# A nanobody against a Ruthenibacterium peptidase A1 domain-containing protein

A methionine on a strand of the target offered a flexible, nonpolar surface for a binder to rest on, with other hydrophobic side chains nearby and serines and charged residues around them. The target was a peptidase A1 domain-containing protein from Ruthenibacterium, and the binder was a 121-residue nanobody. Every structure and every effect on binding came from a prediction model's assessment of the interface, and none was measured.

Target sequence: MPFLITDSAAPIAPEALPALKLTEFCGRPARGCIYSYLKCYLHHGDFFYHITVFDETPPSTQCAAVALSGDVSASAWLSLRVGFHSPACLEIHMPASDGSAEVVKSLPCEDASRFSGGDEQGLYWGAQGIIPASVFQQVFGDVLHAGSVLMGNVFLYDTRERAFGAAFSVPADTAVPTNEGMQPLVIVPY

Starting nanobody: QVQLQESGGGLVQAGGSLRLSCAASGTTVGNHPNGWYRQAPGKEREFVAAILKKGSTFYADSVKGRFTISRDNAKNTVYLQMNSLKPEDTAVYYCAVYGYNPSIKKVEKYWGQGTQVTVSS

Predicted starting complex, target first:
Amino acid sequence: MPFLITDSAAPIAPEALPALKLTEFCGRPARGCIYSYLKCYLHHGDFFYHITVFDETPPSTQCAAVALSGDVSASAWLSLRVGFHSPACLEIHMPASDGSAEVVKSLPCEDASRFSGGDEQGLYWGAQGIIPASVFQQVFGDVLHAGSVLMGNVFLYDTRERAFGAAFSVPADTAVPTNEGMQPLVIVPY
Amino acid sequence: QVQLQESGGGLVQAGGSLRLSCAASGTTVGNHPNGWYRQAPGKEREFVAAILKKGSTFYADSVKGRFTISRDNAKNTVYLQMNSLKPEDTAVYYCAVYGYNPSIKKVEKYWGQGTQVTVSS
Repeated sequence: MPFLITDSAAPIAPEALPALKLTEFCGRPARGCIYSYLKCYLHHGDFFYHITVFDETPPSTQCAAVALSGDVSASAWLSLRVGFHSPACLEIHMPASDGSAEVVKSLPCEDASRFSGGDEQGLYWGAQGIIPASVFQQVFGDVLHAGSVLMGNVFLYDTRERAFGAAFSVPADTAVPTNEGMQPLVIVPY
Repeated sequence: QVQLQESGGGLVQAGGSLRLSCAASGTTVGNHPNGWYRQAPGKEREFVAAILKKGSTFYADSVKGRFTISRDNAKNTVYLQMNSLKPEDTAVYYCAVYGYNPSIKKVEKYWGQGTQVTVSS
């Protein structure tokens, strides 16, 4: 069953949204597998993201990434990348010859709002923000709406600590975000 | 098999123009992103321009406003129009296209052989 993204006429609080959990871990991270998830929704074509990472002391090299393609082949995709210590960055990626991602262009990107807190699962940091509708129009030629399908995945990674997690399965030696293993994210009415 | 044939390179004076062509077979250029890259002697290959499936275009800062990537889907051909050429544009220019390889279930990147562009002072 594909992950569903709600298209809403009104803002939705994160507490009302389903979580896309990162459950696919590669390698042997020095700090263990880190519980994290994405919550997201669509509002007037804008893609709202809310990432939560259960790491009390995130290294400066830790990044979360939301990778999205409006193209079923996913041969080009948007990567929204953010860390607790690093600003949000929005890039267009294409596969390199060696299977890694090549950054084709960095796009203007408003920084995410950061937050931190704690619950029964532990202490966390998070980041929330928007990928504007104009970005999807510019890159894929479409305004997102109910009925649209994105190919996507979500990552938490740190190449220095050799840590990698994803929402959907990727090849076993994956260490950085990739379009391999992207799954449909189906946009539905609220 | 994906095959790419680049043409249109040559020697040109600074301020001049050239149009590069990349004719593809074994893949449909309109179904995937396409790009132009260049490599000057002693340097790494660098990105020049890309055109995405739906026609959106992106350029390296060094060529923006002077170069235009385009695509003719009926001819399965990608173009690079290069205007206001400078000596620093001297390089071998490579076409890159993508195609789905069903044997490995992956989109792969394919390179042309390259075409030399030389811009004299």

Numbering ran sequentially along each chain, without an antibody scheme, and residues below belong to the binder unless marked as the target's. Each candidate was made from, and compared with, the parent sequence, meaning the best design up to that point.

## CDR2 at the helix and CDR3 at the methionine

The S56→K variant was predicted to bind the target far worse. In CDR2, S56 had hydrogen-bonded to the backbone of target Q138, a helix residue. With lysine the model could not place the nanobody reliably, perhaps because a long, charged chain could not stand in for a small hydroxyl close to the backbone.

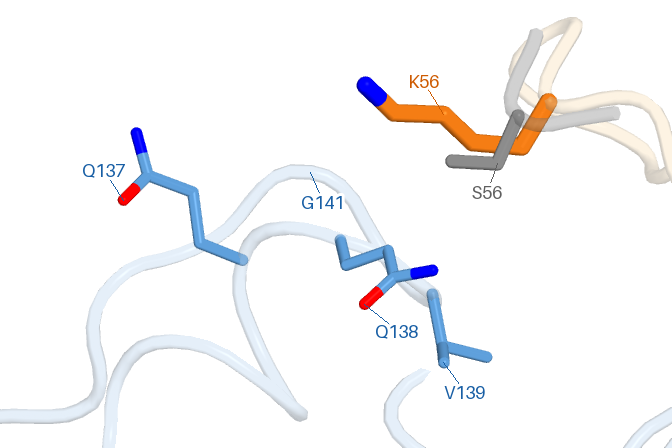
S56→K near target Q138, V139 and G141, with the old side chain gray, the new one orange and target residues blue. Dashes in these pictures mark polar contacts in a single prediction; some don't hold up in repeat predictions, and the text doesn't count them.

In the modelled complex, T28→I + Y98→W enhanced affinity, and this candidate became the parent sequence. Position 28 in CDR1 had no lasting contact before or after. In CDR3, W98 did what Y98 had done, lying against target M94 and P95 and hydrogen-bonding to that proline's backbone. The broader indole may have covered the patch better while still supplying a donor, although neither change was tested alone.

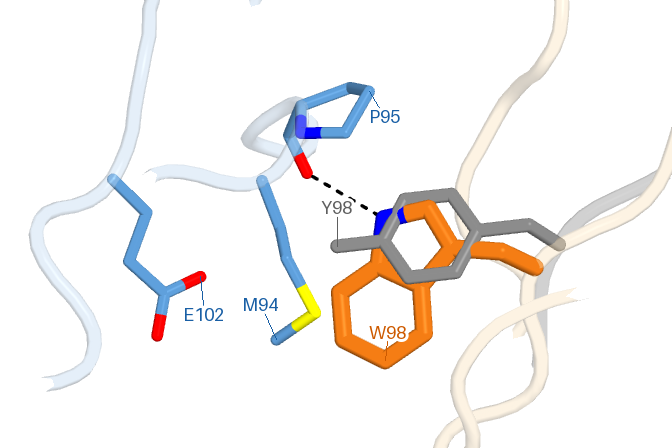
Y98→W beside target M94, P95 and E102.

## Polar contacts around the hydrophobic patch

With H32→G + K54→I + W98→L, the binder fell far short of the parent sequence in the prediction, and no dependable complex emerged. H32 in CDR1 had hydrogen-bonded to target S75, while K54 in CDR2 had touched target F140 and paired with target D142. The new side chains could supply neither these polar bonds nor that of W98, so any of the losses could have mattered.

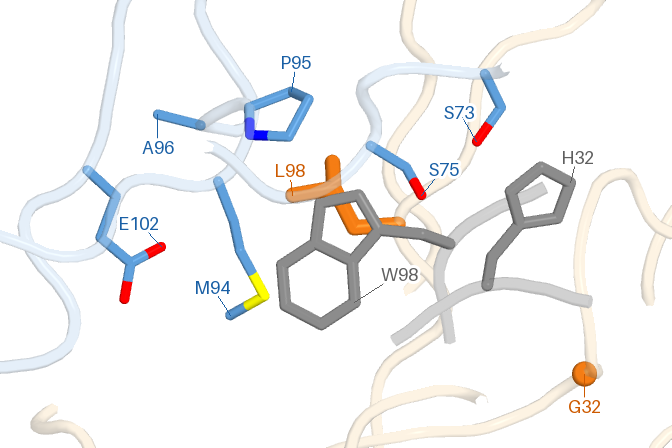
W98→L and H32→G laid onto the parent's pose, near target S75, M94 and P95.

Against the parent sequence, K54→R + K109→Y was predicted to make a much poorer binder. K54 had formed a salt bridge with target D142, and K109 in CDR3 with target E102. The variant's binding position was uncertain. Tyrosine gave up the charge facing target E102, a plausible cost, but the bulkier arginine could also have contributed.

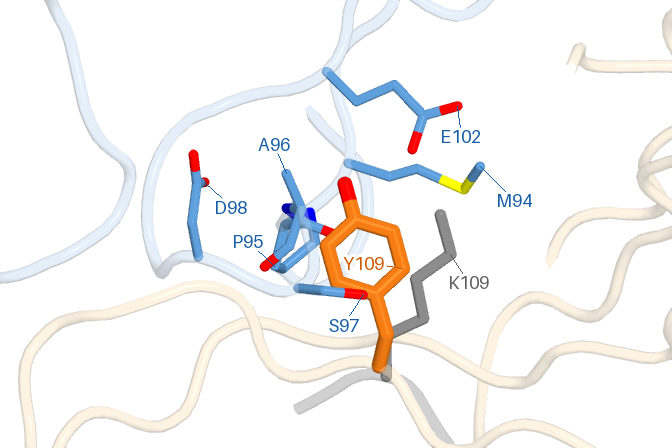
K109→Y laid onto the parent's pose, near target A96, S97 and E102.

## CDR2 along the helix and strands

When S56→T was introduced, modelled binding weakened. Threonine kept the hydrogen bond to the backbone of target Q138 and also pressed against that residue. These contacts did not explain the decline, though the branched side chain may have fitted awkwardly beside the helix.

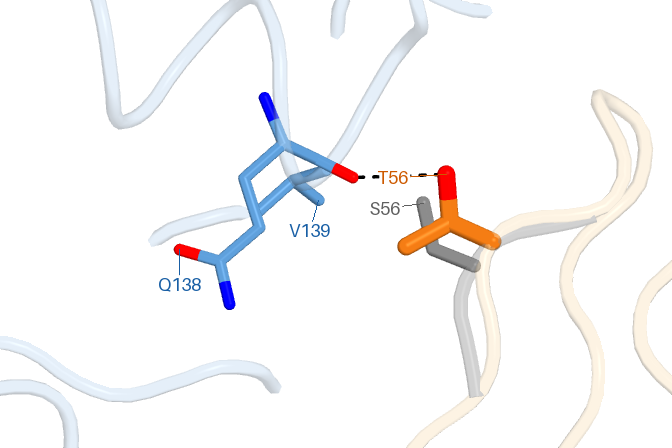
S56→T beside target Q138 and V139.

The L52→I + F58→P + Y59→H variant was expected to bind worse. In CDR2, I52 kept target A76 but lost target V139. F58 had reached target I92, K105 and V139, of which proline retained only the isoleucine. H59 preserved the main-chain hydrogen bond to target K105. Nearby, K53 left target D71 and took over target F140 and D142 from K54. Thinner hydrophobic coverage was a likely cost of the combination.

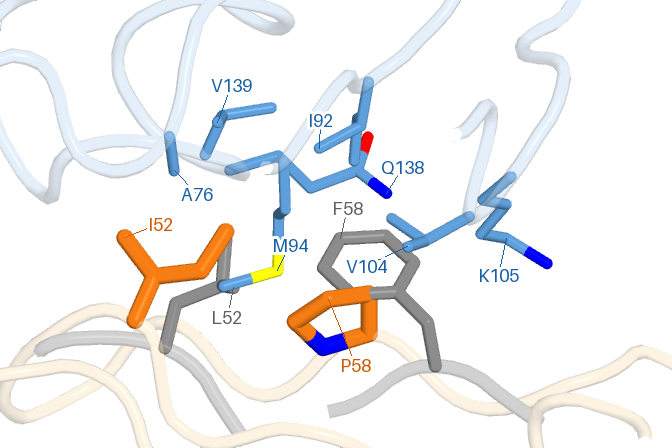
F58→P and L52→I among target A76, I92, K105 and V139.

For the computed complex, Y59→V + V107→N sharply reduced affinity and left no trustworthy arrangement. Y59 had bonded to target K105 through its main chain, which valine could in principle also do. V107 in CDR3 had rested on target S75. Losing either the aromatic ring or that small nonpolar contact might have been responsible.

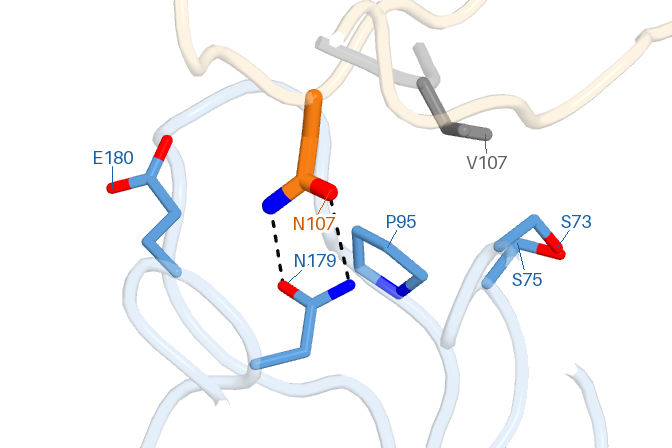
V107→N near target S73, S75 and P95.

On assessment, L52→D + Y59→R + K109→R badly underperformed the parent sequence in predicted binding, with no settled docking. L52 had lain against target A76 and V139, where burying an aspartate would probably be costly. The arginines replaced residues bonded to target K105 and E102, and their share of the loss could not be separated.

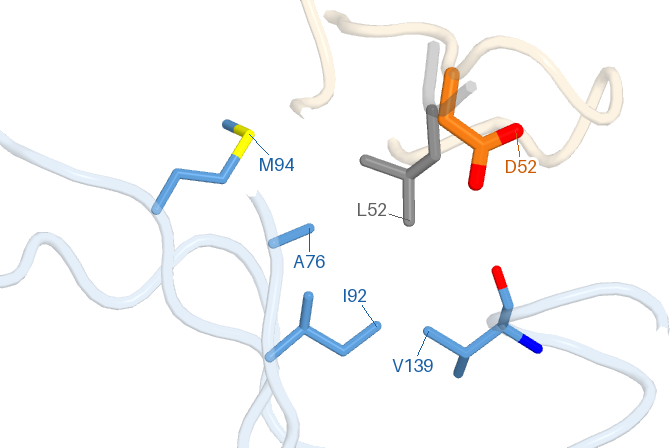
L52→D laid onto the parent's pose, facing target A76, M94 and V139.

## CDR1 and CDR3 around the serine loop

Relative to the parent sequence, P33→A + W98→Y + G99→I was predicted to give a far poorer binder. P33 in CDR1 had sat against target S75 and M94, W98 had covered target M94 and P95, and G99 had made no stable contact. The variant could not be positioned with confidence. Besides shrinking those packing residues, it replaced a glycine whose flexibility CDR3 may have needed.

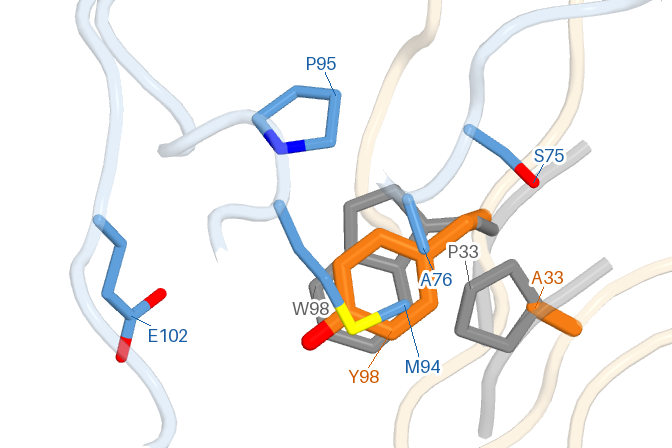
W98→Y and P33→A near target S75, M94 and P95.

Once P33→G was introduced alone, computed binding was greatly weakened and the bound geometry became unclear. Glycine left no side chain to meet target S75 and M94, and it probably loosened a loop that proline had restrained.

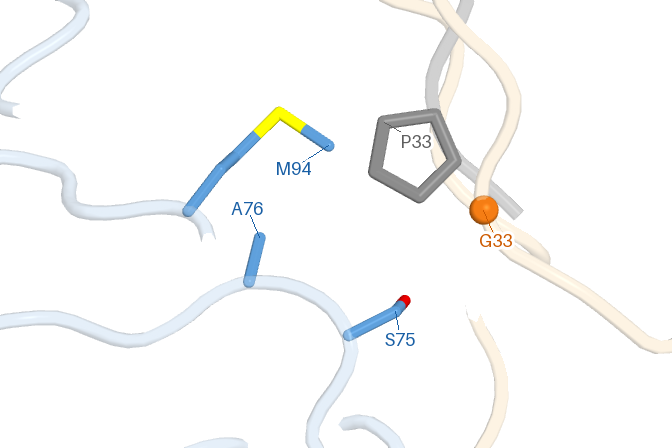
P33→G beside target S75, A76 and M94.

The V107→T variant bound far worse according to the model, which found no convincing placement. Threonine has nearly the shape of valine but trades a methyl for a hydroxyl. This suggested that nonpolar character mattered beside target S75, in keeping with the earlier candidate carrying asparagine there.

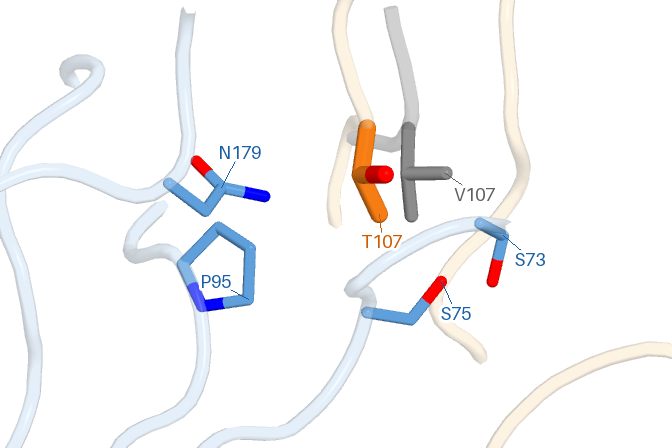
V107→T near target S73, S75 and P95.

Taken together, H32→N + P33→H + S56→Y strongly lowered predicted affinity. N32 lost the hydrogen bond to target S75, while H33 picked it up and lay against target S75, A76 and M94. Y56 traded its backbone bond for packing with target I92, Q138 and V139. K54 also lost its salt bridge to target D142, and K64 came close to the like-charged target K105. The larger rings may have shifted the binder into a less favorable charge arrangement.

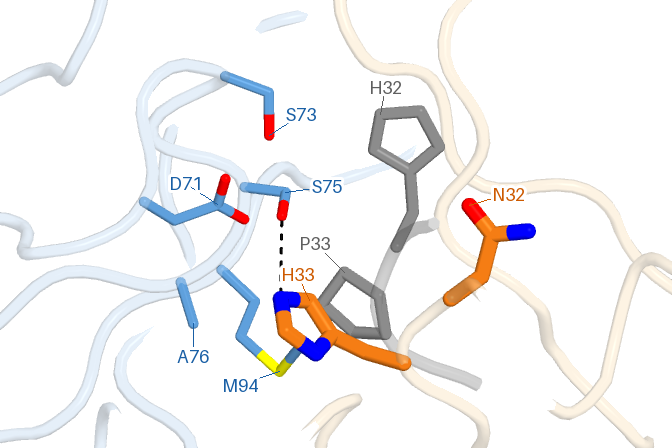
P33→H and H32→N near target S73, S75, A76 and M94.

With K105→R in its own CDR3, the binder was predicted to perform much like the parent sequence, which was retained. Neither side chain engaged the target steadily, consistent with a conservative swap outside the contact surface.

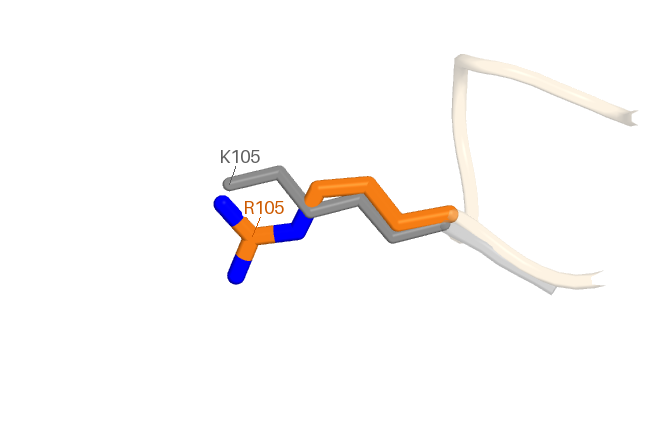
The binder's K105→R, with no target residue near enough to draw.

Against the parent sequence, N31→I + H32→D + P33→A was predicted to make a better binder, and all three changes were carried forward. Position 31 still had no persistent contact. D32 hydrogen-bonded to target S73 where histidine had used target S75, and A33 only grazed target S75 and M94.

CDR2 adjusted too. S56 moved its backbone bond from target Q138 to target G141, L52 replaced K54 against target F140, F58 reached target M94, and K53 lost target D71. The gain may have come from this resettling, with no single change isolated. Proline was evidently dispensable at position 33, at least with these neighbors.

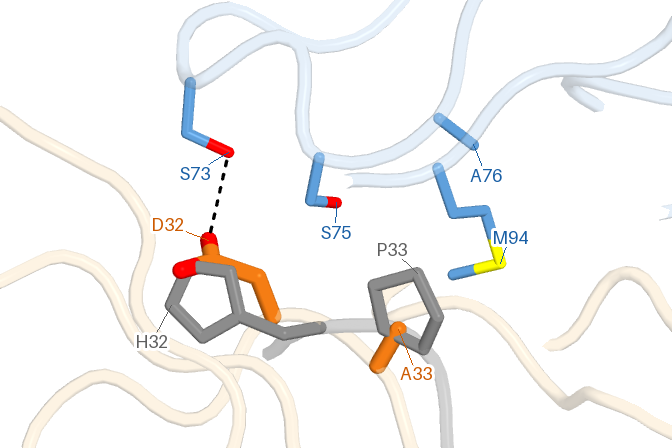
P33→A and H32→D beside target S73, S75 and M94.

## The CDR2 face and the target's strands

When S56→T + W98→Y + K105→R entered the new parent sequence, predicted binding was much weakened. T56 bonded to the backbones of target Q138 and V139 instead of target G141, and L52 lost target F140. Y98 stayed on target M94 and P95 but lacked the backbone bond to the proline, which K109 acquired while leaving target A96. R105 remained unengaged. The result agreed with the earlier hints favoring serine at 56 and tryptophan at 98.

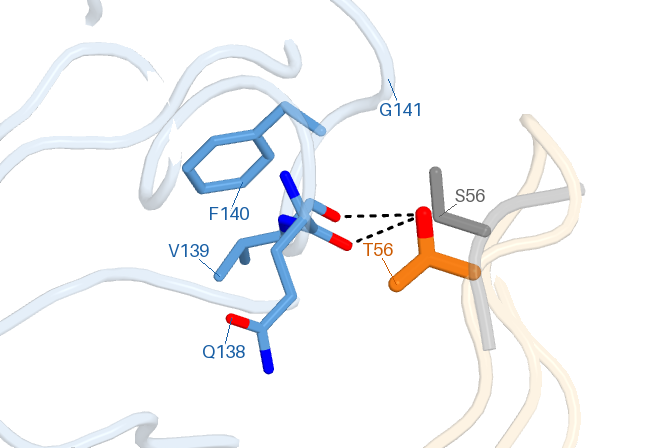
S56→T near target Q138, V139, F140 and G141.

In the modelled complex, F58→Y + K109→L severely reduced affinity, and no reliable orientation was found. F58 had occupied a nonpolar patch formed by target I92, M94 and V104, where an added hydroxyl may have fitted poorly. K109 had lain along target A96 and S97 and paired with target E102, a salt bridge that leucine could not make.

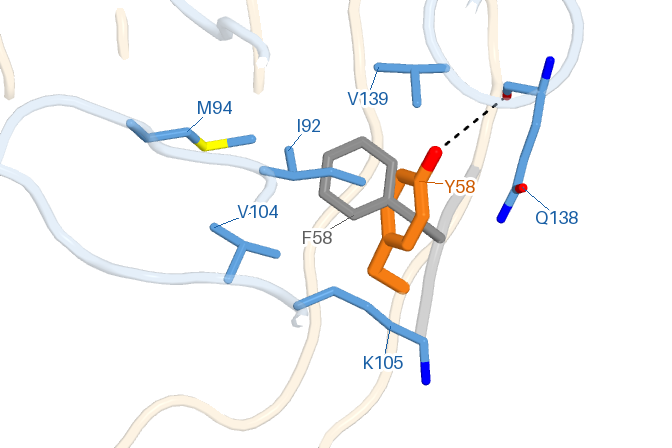
F58→Y among target I92, M94, V104 and K105.

The F58→I variant was predicted to bind better and became the parent sequence. Isoleucine kept target I92 and exchanged target M94 and V104 for target K105, while L52 lost target F140. The contacts alone did not account for the gain. A compact aliphatic side chain may have fitted the strands more comfortably than a ring, without proline's backbone constraint.

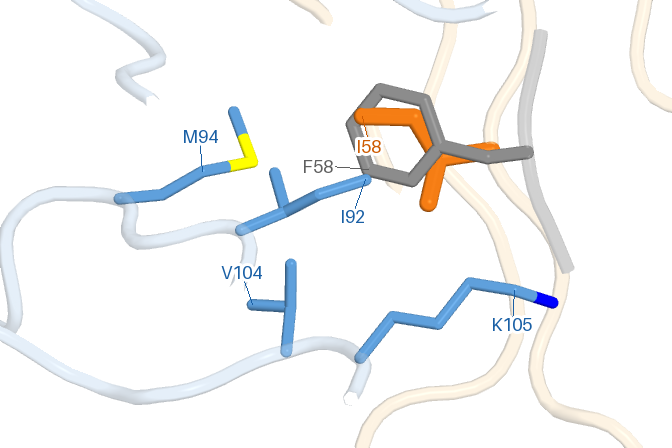
F58→I beside target I92, M94, V104 and K105.

## The assembled interface

The best design carried T28→I + N31→I + H32→D + P33→A + F58→I + Y98→W. It was predicted to bind far better than the starting nanobody, with a confidently modelled interface.

Final nanobody: QVQLQESGGGLVQAGGSLRLSCAASGTIVGIDANGWYRQAPGKEREFVAAILKKGSTIYADSVKGRFTISRDNAKNTVYLQMNSLKPEDTAVYYCAVWGYNPSIKKVEKYWGQGTQVTVSS

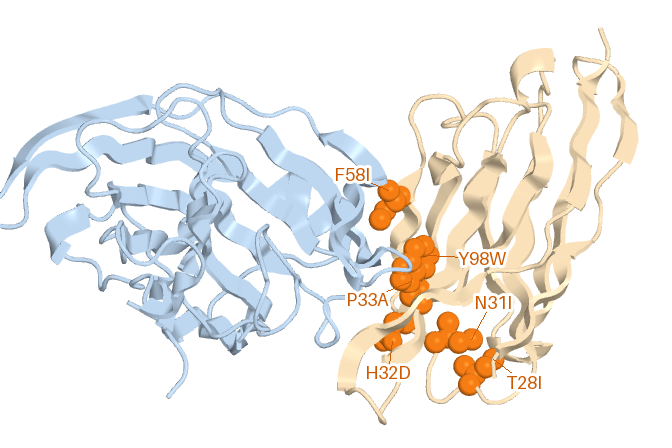
The whole final complex, with the target pale blue, the binder pale orange and side chains that differ from the start as orange spheres.

For this target, the predictions favored a hydrophobic center of well-fitted side chains. That meant tryptophan at 98 over target M94 and P95, isoleucine at 58 on target I92, leucine at 52 on target A76, and valine at 107 beside target S75. A50 and framework F47, never varied, met target M94 and V104 respectively.

Around that center, the favored design had complementary charges, with K54, K106 and K109 facing target D142, E180 and E102, and D61 facing target K105. Hydrogen bonds joined D32, Y37, W111 and the main chain of Y59 to target S73, E102, S97 and K105 respectively. These positions were either left alone or changed only in combination, so their individual worth remained uncertain.

The predictions also favored a small serine at 56, and accepted alanine at 33 alongside I31 and D32. They argued most directly against lysine or threonine at 56, glycine at 33 and a polar side chain at 107. More tentatively, they disfavored putting a charge at 52 or replacing the lysines at 54 and 109.